The starting design is a nanobody that sits across helices and loops of its target, a reverse transcriptase zinc-binding domain-containing protein from Sordariomycetes. All structures here, and all judgements of whether binding rises, falls or holds, are computed rather than measured.

Target sequence: MDLSKRHSAILVQLRTEKIGLRDFLFKRKVPDITDPKCSCGERRQTVLHVLFQCRQFKDLRNQELGRIPGRGNLRAVLNKRKTAIKAIRFIEQTQILGQFRIER

Starting nanobody: QVQLVESGGALVQPGGSLRLSCAASGFTLGKYFIRWYRQAPGKEREWVAGMLPGNRYKSYEDSVKGRFTISRDDARNTVYLQMNSLKPEDTAVYYCNVIIYGEYWGQGTQVTVSS

The two are predicted to dock like this:
């Protein structure tokens, strides 16, 4: 299945973890990002945290990811086409990537 | 310009109810993930509830589930937090939050639950 240009970009960002989440942005010393904490209260807003742990998205995660093979294993989910598409759709619906301003 | 203004905070007795409002301007509220947070004195800000676009998904922190209800009035571009069975541990400043090309916060509204 062909991914859209946007979805392919999101997939690459998820796989590399070079993505507009606070853990990465903090490590890159992006202005106004003073800590890596998730707004849910957890210490680090990582890809693994957002996809599988963040309680803000519990209901959305259950609906969009459901009970997929390898749930909780970032590499397993992102390296299989079917589960990777679900992860991309989940991330899109969270709108969390908007927290980092990107050139319009 | 994106703005969020919370209101409705008050002093209430344990077991009481309160309805908070978050009036949004500069954007169409129903197209975005809207969240409520709270910060008690000496504690870090914590997530309370959220509502995804389209009214399909509402989520709640475990300690408020069943007591708090998030809702939205698209005509007034306002999100609400109905708080029932209030407890002293619900005492905090409550904030609403949205992510639209950056993260935006209101200035907060104080809720105090005390005898």
């Amino acid at each position: 299945m062909d991914l859209s240009k946007r979805h392919s970009a999101i997939l690459v960002q998820l796989r590399t973890e070079k993505i507009g989440l606070r853990d990465f942005l903090f490590k890159r010393k992006v202005p106004d990002i003073t800590d890596p904490k998730c707004s849910c209260g957890e210490r680090r807003q990582t890809v693994l945290h957002v996809l599988f742990q963040c309680r803000q998205f519990k209901d959305l995660r259950n609906q969009e990811l459901g009970r997929i093979p390898g749930r909780g294993n970032l590499r397993a989910v992102l390296n299989k086409r079917k589960t990777a598409i679900k992860a991309i759709r989940f991330i899109e619906q969270t709108q969390i990537l908007g927290q980092f301003r990107i050139e319009r | 310009q994106v703005q969020l203004v919370e209101s409705g905070g008050a002093l209430v007795q344990p077991g009481g109810s309160l309805r908070l409002s978050c009036a949004a301007s500069g954007f169409t509220l129903g197209k975005y993930f809207i969240r409520w947070y709270r910060q008690a004195p000496g504690k870090e800000r914590e997530w309370v509830a959220g509502m995804l676009p389209g009214n399909r998904y509402k989520s709640y922190e475990d300690s408020v589930k069943g007591r708090f209800t998030i809702s939205r009035d698209d005509a007034r571009n306002t999100v609400y937090l109905q708080m029932n069975s209030l407890k002293p541990e619900d005492t905090a400043v409550y904030y609403c939050n949205v992510i639209i090309y950056g993260e935006y916060w209101g200035q907060g509204t104080q809720v105090t639950v005390s005898s």

Residues are numbered sequentially along each chain, without an antibody scheme. In the binder's first binding loop, CDR1, K31 and F33 make backbone hydrogen bonds to target Q95, F33 rests against target F57, and R35 hydrogen-bonds to target Q56. In CDR2, L52 meets target L60, Y57 covers target L60 and Q63, and S59 bonds to the backbone of target Q56. In CDR3, I99 nestles against target I96, G98 and Q99, while G102 pairs backbone to backbone with G98.

From the binder's framework, Y37 hydrogen-bonds to target S39 and Q56, and W47 lies on target R55 and Q56. Binder E44 and E61 form salt bridges with target K37 and R55 respectively, and binder K65 sits near the like-charged target K58.

Is Y57->V an upgrade? Yes, it is a predicted upgrade, and this mutant becomes the best design so far. The tyrosine's contacts with target L60 and Q63 give way to a valine resting on target D59. Binder S59 also moves its hydrogen bond from the target's Q56 backbone to D59. A compact side chain may let CDR2 settle more comfortably against this helix.

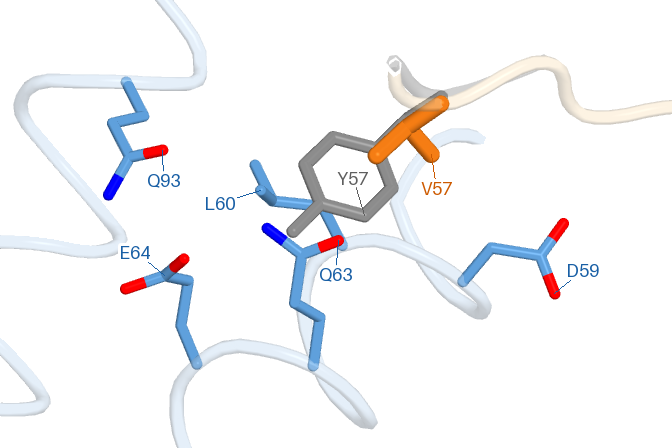
Y57->V near target D59, L60 and Q63, with the old side chain gray, the new one orange and target residues blue. These views use one predicted model apiece and draw its polar contacts as dashes; the discussion ignores those that don't recur across predictions.

Does I100->F undermine what the best design so far does well? No, it is predicted to keep pace. The CDR3 isoleucine only grazes target G98, and the phenylalanine makes no lasting contact, so there seems little to gain or lose here. The substitution is not adopted.

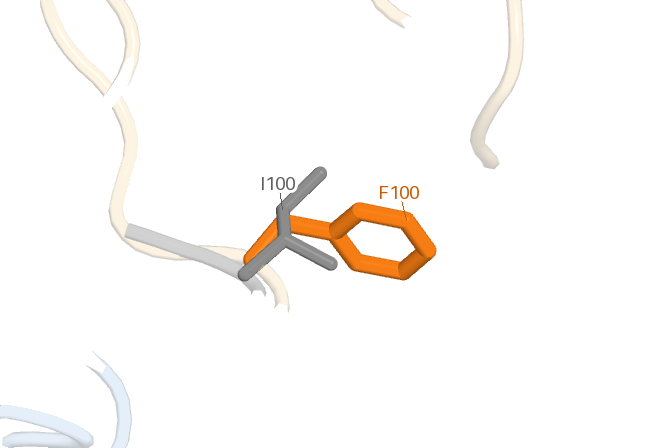
I100->F, with no target residue close enough to be drawn.

Is the G102->L mutant a poorer binder? Yes, it is predicted to be poorer, and glycine stays. G102 shares a backbone hydrogen bond with target G98, and its lack of a side chain may permit that close approach. The mutant cannot be placed reliably, so its contacts are unknown.

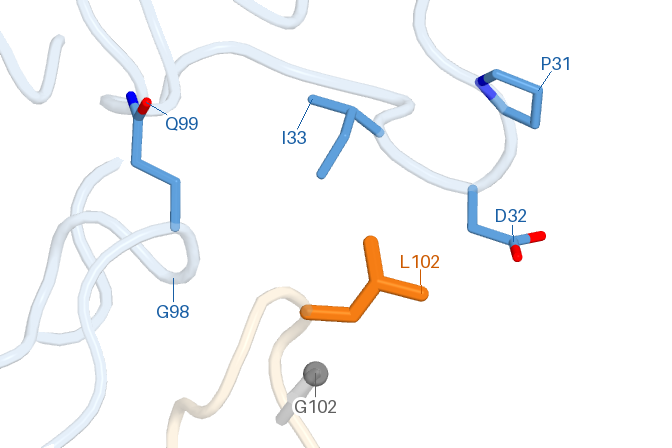
G102->L with target P31, D32, I33, G98 and Q99.

How does F33->S/V57->D alter the way the binder recognises the target? Predicted recognition worsens greatly, and the pair is dropped. No dependable arrangement emerges for the mutant. Serine removes the ring that lies on target F57, while aspartate would put a negative charge beside target D59. Either could hurt, and their effects cannot be separated.

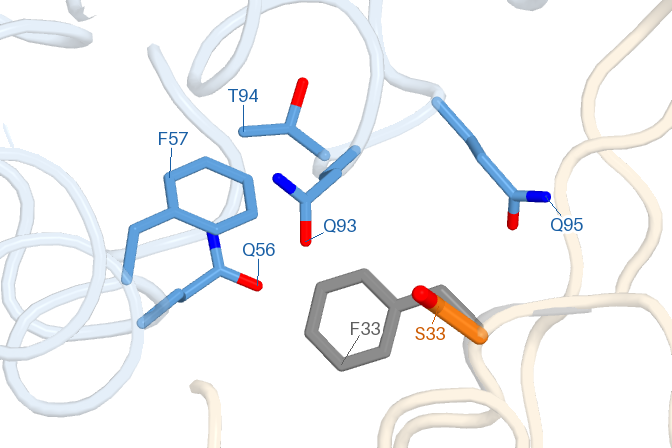
F33->S near target Q56, F57 and Q95, with the mutant laid onto the earlier design's pose.

Is I99->N/Y101->R an upgrade? No, it is a computed downgrade, and neither substitution is kept. Asparagine trades the isoleucine's packing against target I96, G98 and Q99 for a hydrogen bond to Q99. The tyrosine only brushes target G98, and the arginine likewise skims target G98, Q99 and R101. Binder G102 loses its backbone bond, and binder S59 switches from target D59 back to the Q56 backbone. A loosened CDR3 is a plausible cause, though neither substitution can be blamed alone.

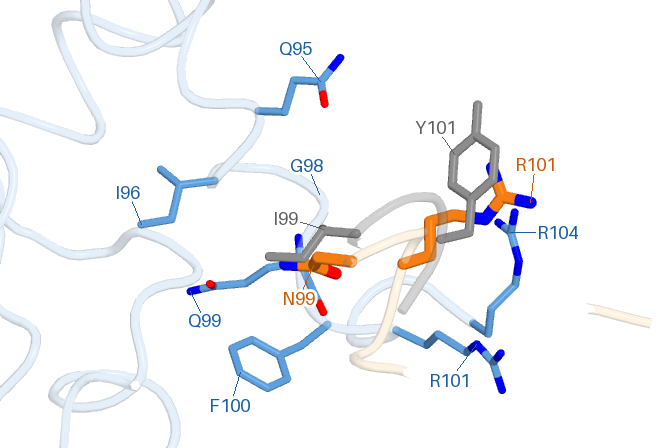
I99->N/Y101->R with target I96, G98, Q99 and R101.

Does R35->T undermine the best design so far? Yes, it severely undermines predicted binding, so arginine remains. R35 hydrogen-bonds to target Q56, and threonine is probably too short to span that gap, although the mutant's placement is too uncertain to confirm this.

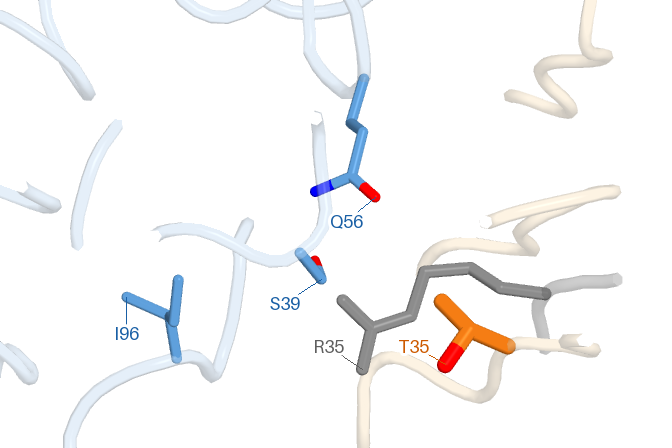
R35->T with target S39, Q56 and I96.

Is the G102->N mutant a poorer binder? Yes, it is modelled as poorer and is set aside. Its position on the target is unresolved, as is the fate of the backbone bond to target G98. Since polar asparagine and nonpolar leucine both lose ground, glycine's small size or backbone freedom is probably what matters.

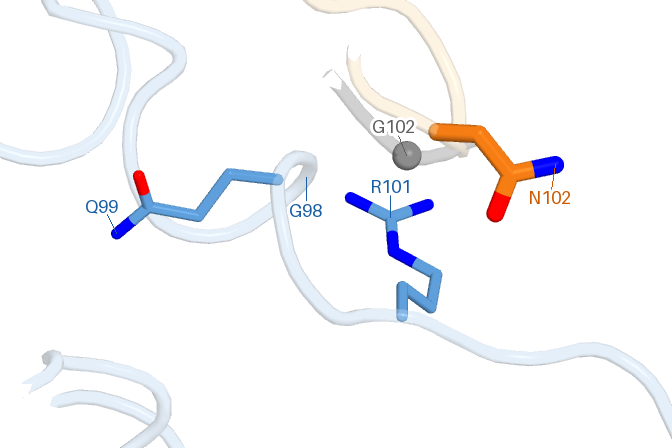
G102->N with target G98, Q99 and R101.

How does I99->S alter recognition of the target? Recognition is predicted to worsen, so isoleucine stays. The mutant gives no trustworthy structure, but a small, polar serine is unlikely to cover target I96, G98 and Q99 as isoleucine does. Along with the asparagine-containing mutant, this suggests that the patch favors nonpolar bulk.

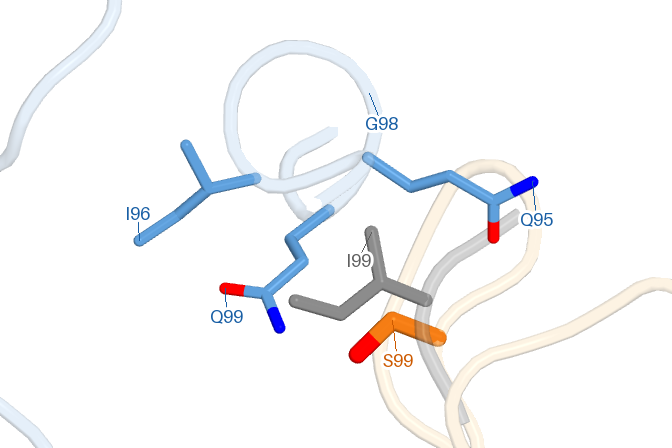
I99->S with target Q95, I96, G98 and Q99.

Is S59->T an upgrade? No, it is a predicted downgrade, and serine is retained. Where serine hydrogen-bonds to target D59, threonine leans on that residue and bonds to the target's Q56 backbone. The salt bridge between binder E61 and target R55 also disappears. The extra methyl group may nudge this edge of the interface out of line.

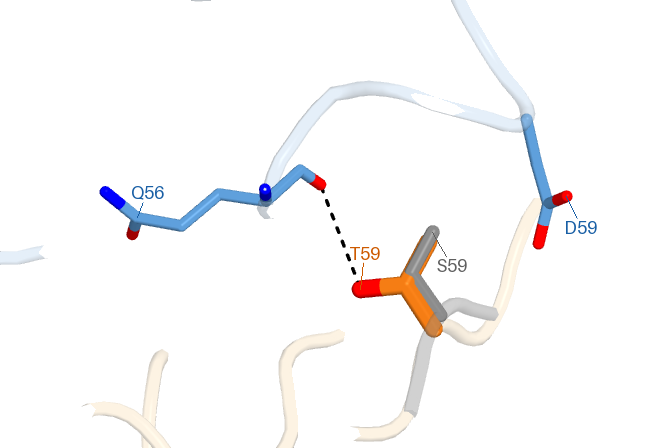
S59->T with target Q56 and D59.

Does Y32->N undermine what the best design so far does well? Yes, computed binding weakens, and tyrosine stays. Both side chains touch target Q95 only lightly. Binder E103 gains a backbone bond with target Q99, while binder S59 leaves target D59 for the Q56 backbone. That switch recurs in several losing mutants, but the contacts at position 32 itself do not explain the result.

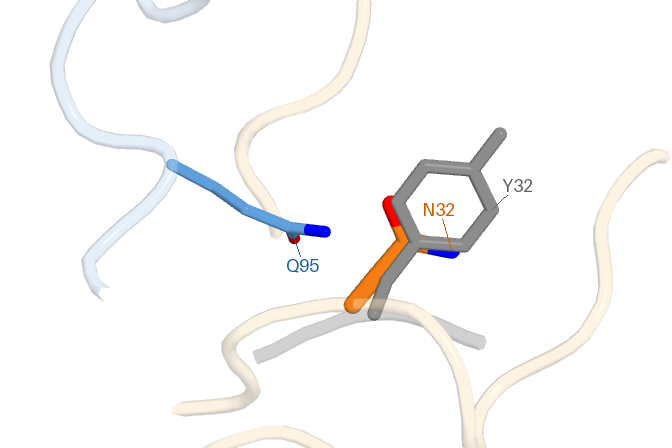
Y32->N with target Q95.

Is the G54->R/G102->L mutant a poorer binder? Yes, it is predicted to be far poorer and is discarded. Binder G54 has no stable contact with the target, G102 has its bond to target G98, and the mutant cannot be positioned with confidence. The drop exceeds that of G102->L alone, hinting that the arginine adds a cost, perhaps by changing the shape of CDR2.

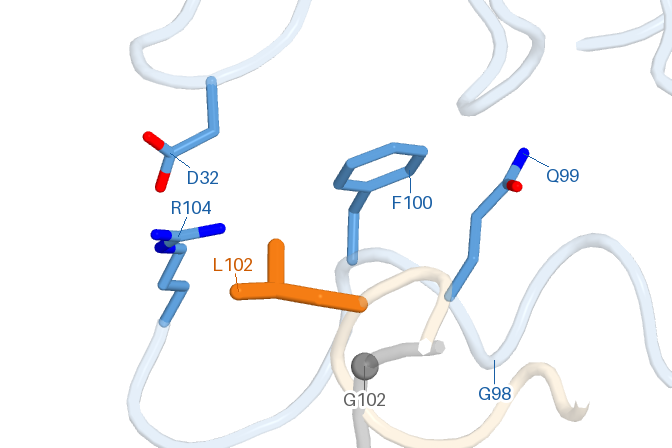
G102->L with target D32, G98, Q99 and F100.

How does L52->F/I100->F alter recognition? Predicted recognition improves, and both substitutions enter the best design so far. Binder F52 keeps the leucine's contact with target L60 and also reaches target F57. Position 100 again loses its faint touch on target G98, while binder Y104 gains a hydrogen bond to target R101. Because I100->F alone makes little difference, L52->F is the likelier contributor, though the two may act together.

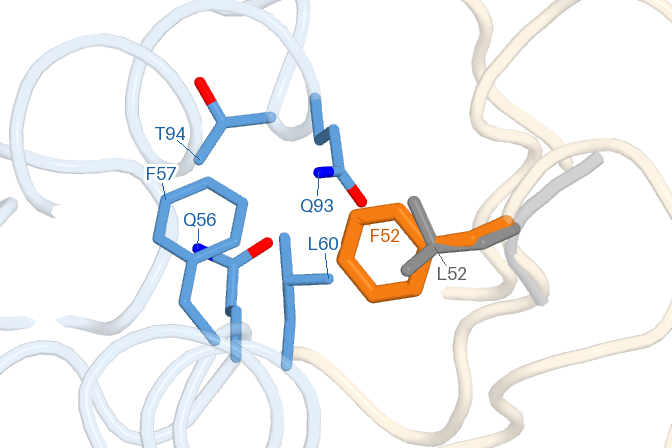
L52->F with target Q56, F57 and L60.

Is G102->L an upgrade in this new setting? No, it is a steep predicted downgrade, and glycine again stays. Leucine loses the backbone bond to target G98 and finds no steady contact in return. Binder I99 also slips off target I96, and binder Y104 loses its bond to target R101. A side chain here appears to unsettle the surrounding loop.

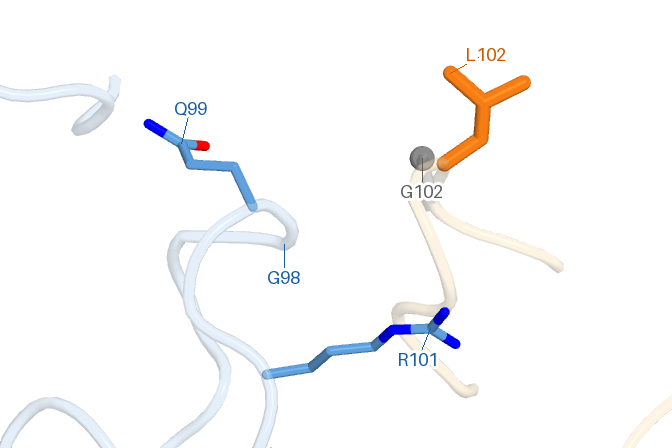
G102->L with target G98, Q99 and R101.

Does F52->V undermine the best design so far? No, it keeps pace in the predictions, and phenylalanine is retained. Valine touches target L60 but not F57, and binder R35 loses a hydrogen bond to target S39. Meanwhile, binder F33 gains packing against target T94, and binder S59 against target D59. These shifts may offset each other, so a ring at position 52 does not seem essential.

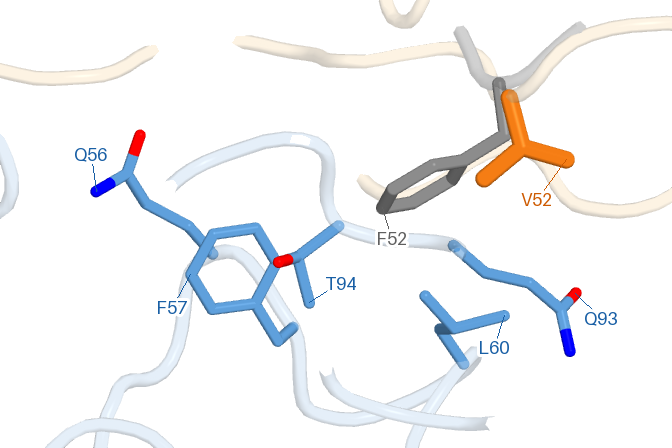
F52->V with target F57, L60 and T94.

Is the V57->R mutant a poorer binder? Yes, it is expected to bind much more poorly, so valine remains. In the best design so far, valine rests on target D59 and L60. Arginine instead lies against target Q63 and hydrogen-bonds to it, while binder S59 loses its bond to target D59. Like the original tyrosine, it may be too large for a close fit, and it forms no salt bridge with the nearby aspartate.

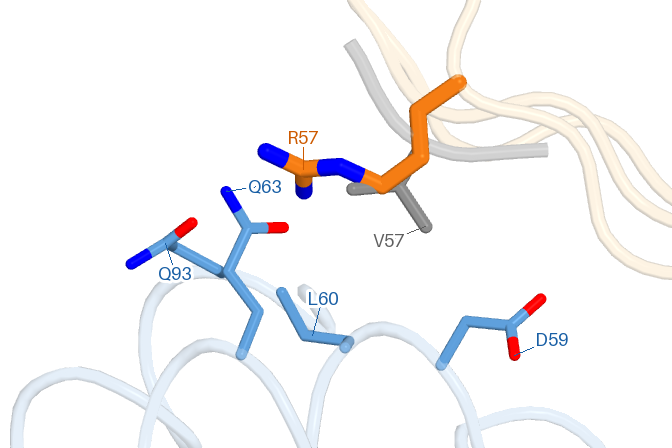
V57->R with target D59, L60 and Q63.

How does F33->H alter the way the binder recognises the target? Recognition is computed to improve, and histidine is carried forward. Like phenylalanine, it rests on target F57 and makes a backbone hydrogen bond to target Q95. These unchanged contacts do not explain the gain, though a smaller, more polar ring might suit the glutamines nearby.

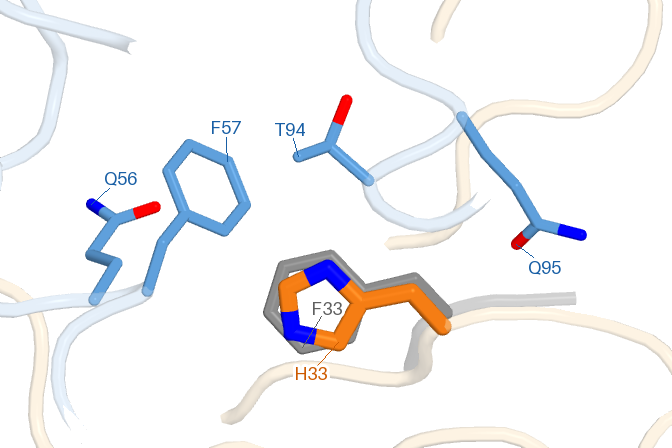
F33->H with target Q56, F57, T94 and Q95.

The best design overall carries F33->H/L52->F/Y57->V/I100->F. It is predicted to bind far better than the starting nanobody, with moderate confidence in the modelled interface.

Final nanobody: QVQLVESGGALVQPGGSLRLSCAASGFTLGKYHIRWYRQAPGKEREWVAGMFPGNRVKSYEDSVKGRFTISRDDARNTVYLQMNSLKPEDTAVYYCNVIFYGEYWGQGTQVTVSS

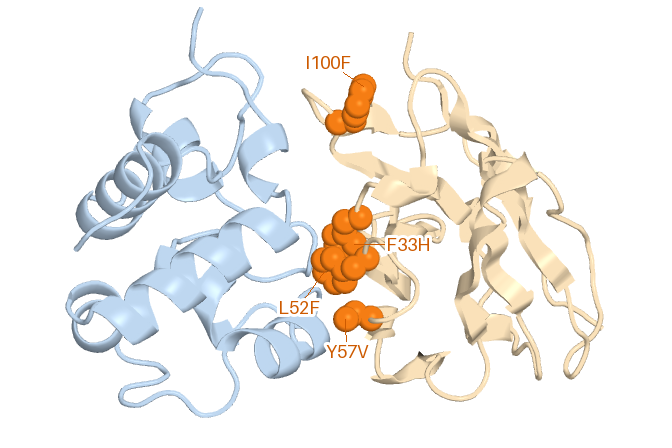
The whole final complex, with the target pale blue, the binder pale orange and side chains that differ from the start as orange spheres.

What, then, does this target want from a binder? The predictions favor a ring at binder position 33 against target F57, with histidine ahead of phenylalanine, and a long arginine at 35 to reach target Q56. Facing target D59 and L60, they favor a nonpolar residue at 52, where phenylalanine and valine do about equally well, a compact valine at 57, and a serine at 59 that bonds to D59. Around target G98, they favor isoleucine at 99 for packing and glycine at 102 for backbone pairing. Binder Y32 is worth keeping, position 100 accepts isoleucine or phenylalanine, and binder K31, Y37, E44 and W47 supply further contacts whose importance is untested.

The predictions argue against replacing the binder's G102, shortening R35, putting a small polar residue at 99, enlarging S59 to threonine, or placing a long, charged side chain at 57. In these mutants, a new hydrogen bond repeatedly fails to make up for the contacts lost alongside it.